Client: The target is a lysozyme from Bacteroidales, and the site is a hydrophobic helical surface mixed with charged side chains and ending in a loop. How does a nanobody cover the greasy parts while satisfying the polar groups?

The target sequence is: MFSYLGRDSLLAAVLSYNVGPYRLKGYGKRPKSRLLKKLESGDRNIYKEYVSFRCYKGKVVPSIERRRKVEFMLLFEE

The starting nanobody is: EVQLVESGGGLVQPGGSLRLSCAASGFTDGYYYDSWVRQAPGKGLEWIGRIRSDGNIRYNPSLQSLVTISRDNSKNTLYLQMNSLRAEDTATYYCARLNHGRYYYGFYWGQGTTVTVSS

Here is the predicted structure of the unmutated complex.
Amino acid sequence: MFSYLGRDSLLAAVLSYNVGPYRLKGYGKRPKSRLLKKLESGDRNIYKEYVSFRCYKGKVVPSIERRRKVEFMLLFEE
Amino acid sequence: EVQLVESGGGLVQPGGSLRLSCAASGFTDGYYYDSWVRQAPGKGLEWIGRIRSDGNIRYNPSLQSLVTISRDNSKNTLYLQMNSLRAEDTATYYCARLNHGRYYYGFYWGQGTTVTVSS
Repeated sequence: MFSYLGRDSLLAAVLSYNVGPYRLKGYGKRPKSRLLKKLESGDRNIYKEYVSFRCYKGKVVPSIERRRKVEFMLLFEE
Repeated sequence: EVQLVESGGGLVQPGGSLRLSCAASGFTDGYYYDSWVRQAPGKGLEWIGRIRSDGNIRYNPSLQSLVTISRDNSKNTLYLQMNSLRAEDTATYYCARLNHGRYYYGFYWGQGTTVTVSS
């Protein structure tokens, strides 16, 4: 759970549920995602970073991208 | 088993009004966010607004004066009232639901209903 992110905790949790926590937090050689870095620094311009989690097996999947866009609009708080 | 079905789309004249419906069935209790989104031909998605299961409503600021979202809990139906319609409001309109609980998240779409604003 990303409770330390305050108003962003649910948005981060939903994404983590769908893509796995290591794609956000990093693990081993995988660095922390740009999204999580921006969330932790308080940067509110995160739409592109959130929507960037739209791939399956290395390819952009339009239906996943649409889901990310709507999730953001439902869950993001200014 | 779970289903969202939009209805009420059609042809309408500029300046007219239209109410869209989204009937939800097969969902269990929980926290949820219901939203309306639209997609004009050849364009990206535009979010219209959402209503949470607790009744809290938030709108896209650019559309707030033109639309009203409501829900009838007895019919498990979400509504979108649109007024003063213009040609640029021509689009496929979708409802979407995000359910969440302690250990799960579910995301669901309807198939859409088409609104055409034309003389």

Consultant: Every structure and every change in binding here comes from prediction, not measurement. Numbering runs sequentially along each chain, with no antibody scheme. At the start, binder Y33, S35, R50 and L98 gather around target L74, while CDR3 reaches target L10 through H100 and Y105. The binder's framework contributes too, with L45, W47 and W109 against target R66, M73 and V70, respectively.

Client: What does F107D do in CDR3?

Consultant: It is predicted to be deleterious. Binder F107 rests against target R67 and V70, and with aspartate no reliable complex emerges. An acid might seem a good partner for arginine, but it probably cannot replace the ring's nonpolar packing.

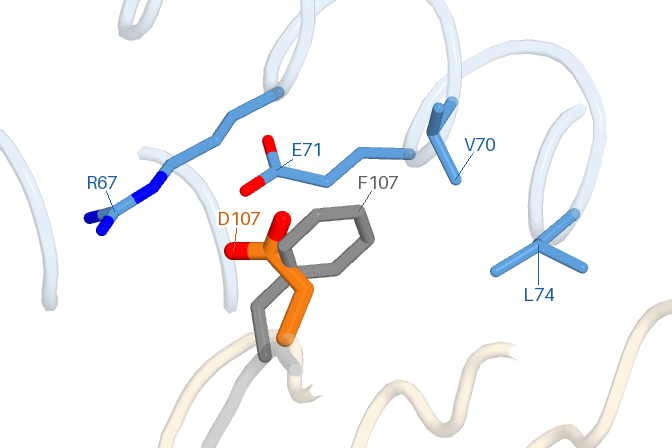
F107D beside target R67, V70, E71 and L74, with the old side chain gray, the new one orange and target residues blue. Throughout, dashed lines are the polar contacts of just the one model drawn; a bond that most other predictions lack is treated as absent in the text.

Client: And Y104F, in the same loop?

Consultant: This mutation is also predicted to be deleterious. Binder Y104 only grazes target Y17, yet removing its hydroxyl leaves the binder's placement uncertain. So faint a contact does not explain the result.

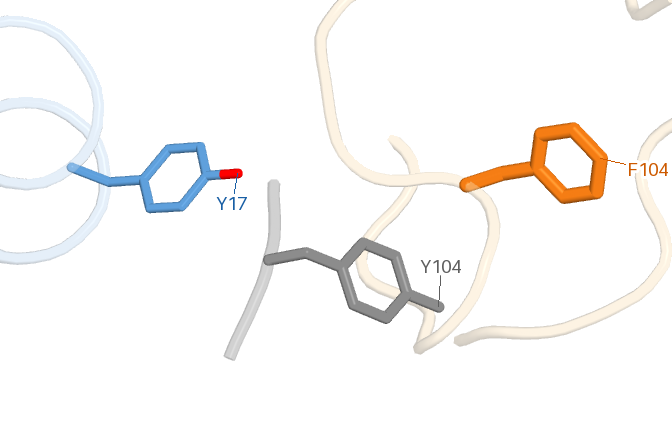
Y104F near target Y17, with the variant laid onto the earlier design's pose.

Client: What about Y105A next door?

Consultant: The predicted effect is neutral, so Y105 stays. The tyrosine spans target L10, A13, V14 and Y17, whereas alanine reaches only V14. The contacts leave it unclear why so much packing can go at no apparent cost.

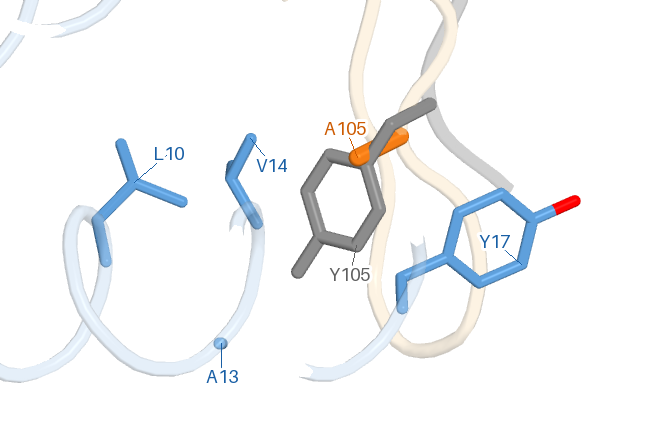
Y105A with target L10, A13, V14 and Y17.

Client: How does F107Y compare with the start?

Consultant: It is predicted to be deleterious. The ring that lay on target R67 and V70 is retained, but this candidate has no dependable pose. Taken with aspartate, that suggests the position dislikes added polarity, perhaps because burying an oxygen means stripping away its water.

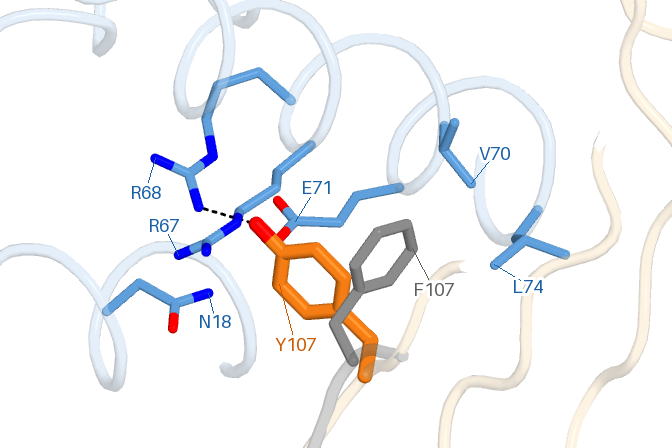
F107Y among target residues including R67, V70, E71 and L74.

Client: What happens with R58Y in CDR2?

Consultant: Deleterious, the prediction says, and the start remains the best design so far. Binder R58 hydrogen-bonds to the backbone of target F76, while the tyrosine candidate cannot be placed with confidence. A stiff ring may be unable to mimic arginine's flexible reach.

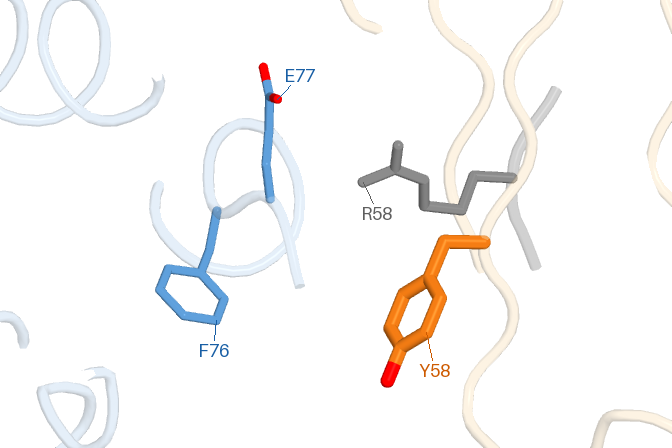
R58Y beside target F76 and E77.

Client: And Y33R in CDR1?

Consultant: This is predicted to be strongly beneficial, and it is carried forward. Binder Y33 lay against target L10, L74 and L75. Arginine instead hydrogen-bonds to the L74 backbone and forms a salt bridge with target E77. The pose shifts, so that binder R50 trades its packing on L74 for a salt bridge to E77, and binder V37 and L45 meet target M73. Binder L45 and F107 lose target R66 and R67, respectively. Pairing positive charge with the loop's acid plausibly outweighs those losses.

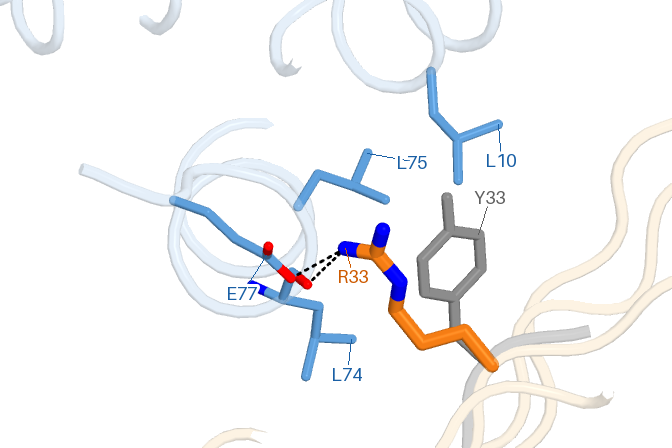
Y33R with target L10, L74, L75 and E77, the old binder laid onto the new pose.

Client: On that background, what does Y104N+Y105G do?

Consultant: The pair is predicted to be severely deleterious. It removes both the light touch of binder Y104 on target Y17 and the broad cover Y105 gives that helix, and no convincing complex remains. Glycine may also loosen CDR3, but neither mutation can be blamed alone.

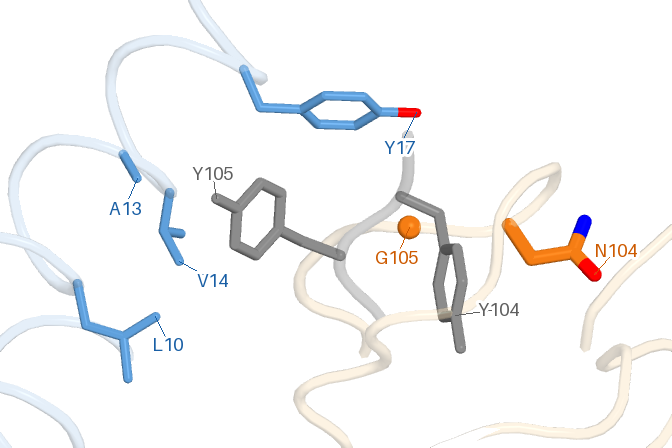
Y104N+Y105G facing target L10, A13, V14 and Y17.

Client: What about S35L in CDR1?

Consultant: Leucine is predicted to be beneficial, and it joins R33 in the best design so far. Serine scarcely reached target L74, whereas leucine packs against both M73 and L74, probably filling space over these hydrophobic side chains. Elsewhere, binder Q39 gains a hydrogen bond to target R66, and binder L45 moves from M73 back to R66. Binder R33 adds packing on L74, while R58 and L98 lose theirs on target E77 and L10.

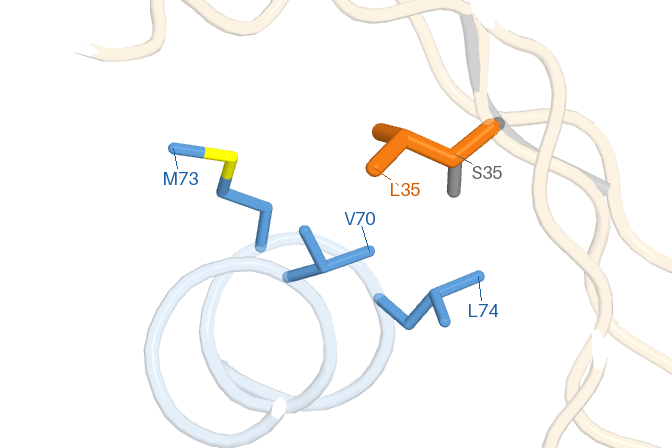
S35L with target V70, M73 and L74, the old binder laid onto the new pose.

Client: Suppose R33Y now restores the tyrosine?

Consultant: That reversal is predicted to be strongly deleterious. Here binder R33 bonds to the backbone of target L74 and L75 and pairs with E77, and without it the pose is uncertain. Those polar links seem to matter in this background.

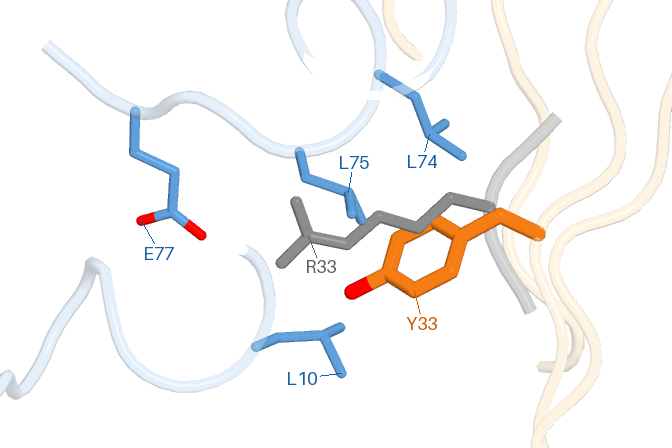
R33Y near target L10, L74, L75 and E77.

Client: How does L35V+R50F fare?

Consultant: It is predicted to be highly deleterious, with no trustworthy pose. Valine shortens the side chain lying on target M73 and L74. Phenylalanine cannot supply binder R50's salt bridge to target E77 or its hydrogen bonds to the M73 and F76 backbone. Either loss could be responsible.

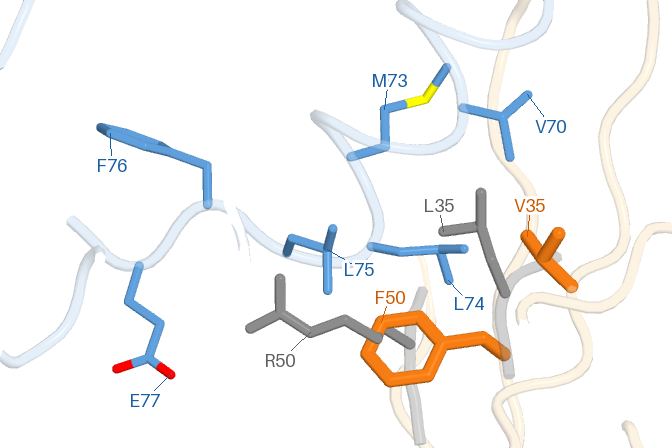
L35V+R50F with target V70 and M73 through E77.

Client: And R33L?

Consultant: A large deleterious effect is predicted. Leucine could in principle suit target L74, but it offers nothing to the backbone or to E77, and the binder finds no clear placement. Hydrophobicity alone appears a poor substitute for arginine here.

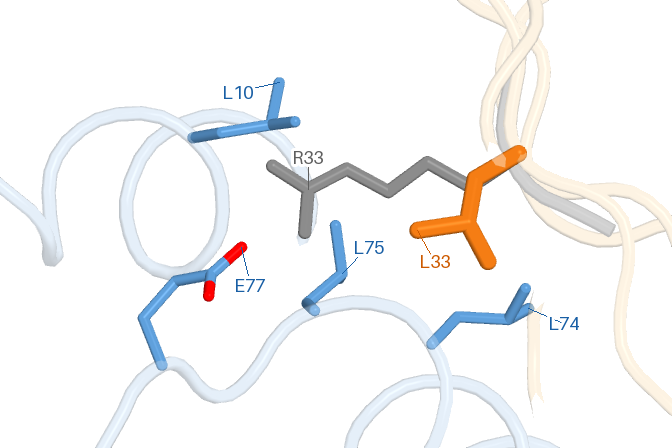
R33L near target L10, L74, L75 and E77, laid onto the earlier design's pose.

Client: Back in CDR3, what does Y104L do?

Consultant: It too is predicted to be strongly deleterious, leaving the complex ill-defined. Binder Y104 still only brushes target Y17, so direct contact explains little. Since phenylalanine also fares poorly, the tyrosine may help shape the loop.

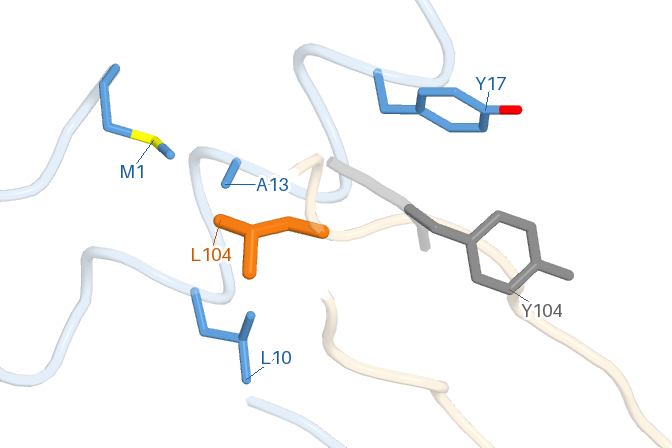
Y104L with target M1, L10, A13 and Y17.

Client: What about D34E+H100I, spanning CDR1 and CDR3?

Consultant: Together they are predicted to be beneficial, and both are kept. Binder residue 34 skims target L74 before and after, and isoleucine packs against target L10 as histidine did. Binder Y104 now settles onto target Y17, while binder L98 loses target V14. Isoleucine may be the better nonpolar match for L10, but the credit cannot be divided.

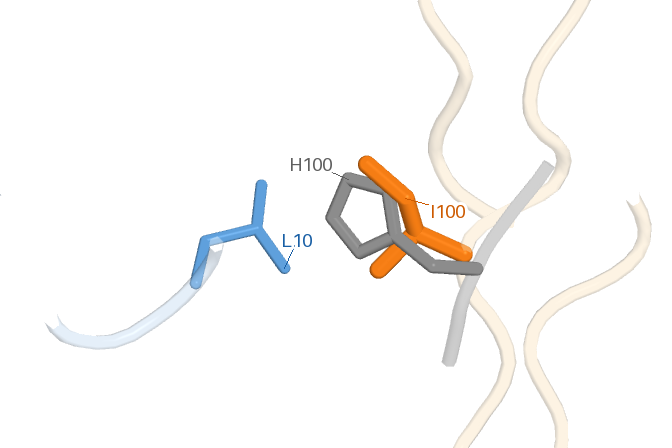
H100I beside target L10.

Client: From there, what does I100T+Y104F give?

Consultant: This candidate is predicted to be sharply deleterious. Threonine still meets target L10, but F104 has no stable contact with the target. Binder Y105 leaves target L10 and A13 and hydrogen-bonds to target N18 instead. The loop's hydrophobic cover seems to slip, through either mutation or both.

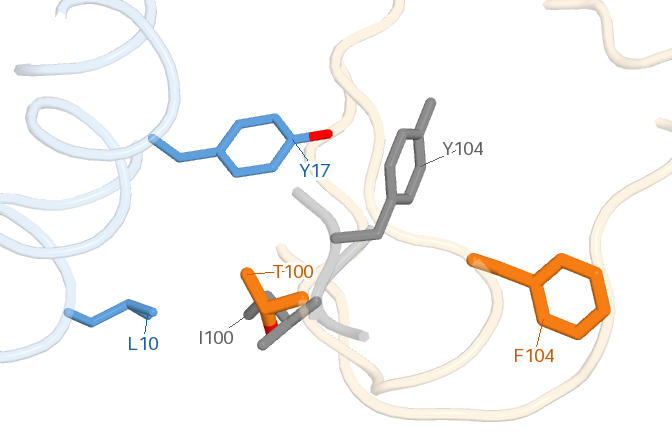
I100T+Y104F with target L10 and Y17.

Client: And Y105F by itself?

Consultant: Strongly deleterious, according to the prediction. Phenylalanine keeps target Y17 but loses L10, A13 and V14. Farther away, binder R50 loses its salt bridge to target E77, and binder V37 and L45 part from target M73 and K69. Alanine was neutral in the starting design, so the hydroxyl is not always required. It may help seat a large ring, or matter only in this background.

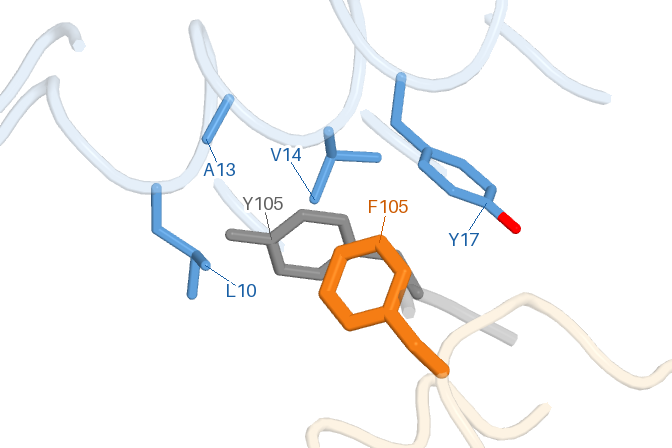
Y105F against target L10, A13, V14 and Y17.

Client: What if R33Y+L35S restores those starting residues together?

Consultant: The combination is predicted to be neutral, so the best design so far stands. Tyrosine exchanges arginine's polar links for packing on target L10, L74 and L75, and serine hardly reaches L74, which binder L98 now covers. The binder's R50 salt bridge goes, along with some framework packing. This contrasts with R33Y alone. Tyrosine may fit better beside a small residue 35, or E34 and I100 may compensate.

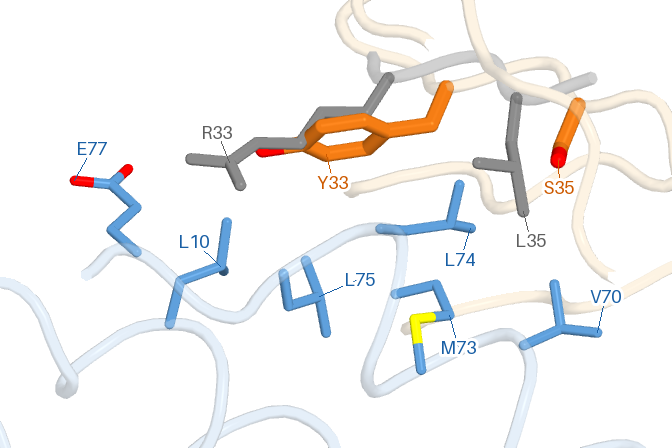
R33Y+L35S with target L10, V70, M73, L74, L75 and E77.

Client: Which design comes out best overall?

Consultant: The one carrying Y33R+D34E+S35L+H100I, a set predicted to be strongly beneficial relative to the start, with a confidently modelled interface.

Its sequence is: EVQLVESGGGLVQPGGSLRLSCAASGFTDGYYRELWVRQAPGKGLEWIGRIRSDGNIRYNPSLQSLVTISRDNSKNTLYLQMNSLRAEDTATYYCARLNIGRYYYGFYWGQGTTVTVSS

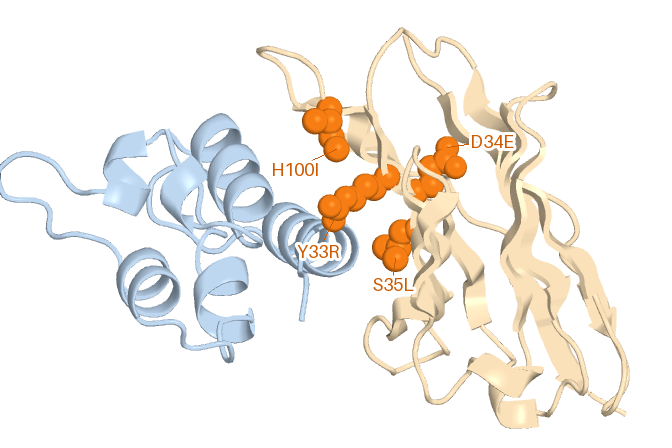
The whole final complex, with the target pale blue, the binder pale orange and side chains that differ from the start as orange spheres.

Client: So what does this target want from a binder?

Consultant: The predictions favor hydrophobic cover for the helices and positive charge beside the loop. Binder arginines 33, 50, 52 and 58 pair with target E77, while binder L35, V37, W47 and L98 cover target M73 through L75. Positions 33 and 35 are best judged together, since tyrosine with serine does about as well as arginine with leucine in the final background.

In CDR3, the predictions favor phenylalanine at 107 over target V70, tyrosines at 104 and 105 against the helix bearing target Y17, and isoleucine at 100 on target L10, the last supported only together with binder E34. They argue against adding polarity at 107, replacing Y104, putting phenylalanine at 105, or swapping an arginine at 33 or 58 for an uncharged residue on its own.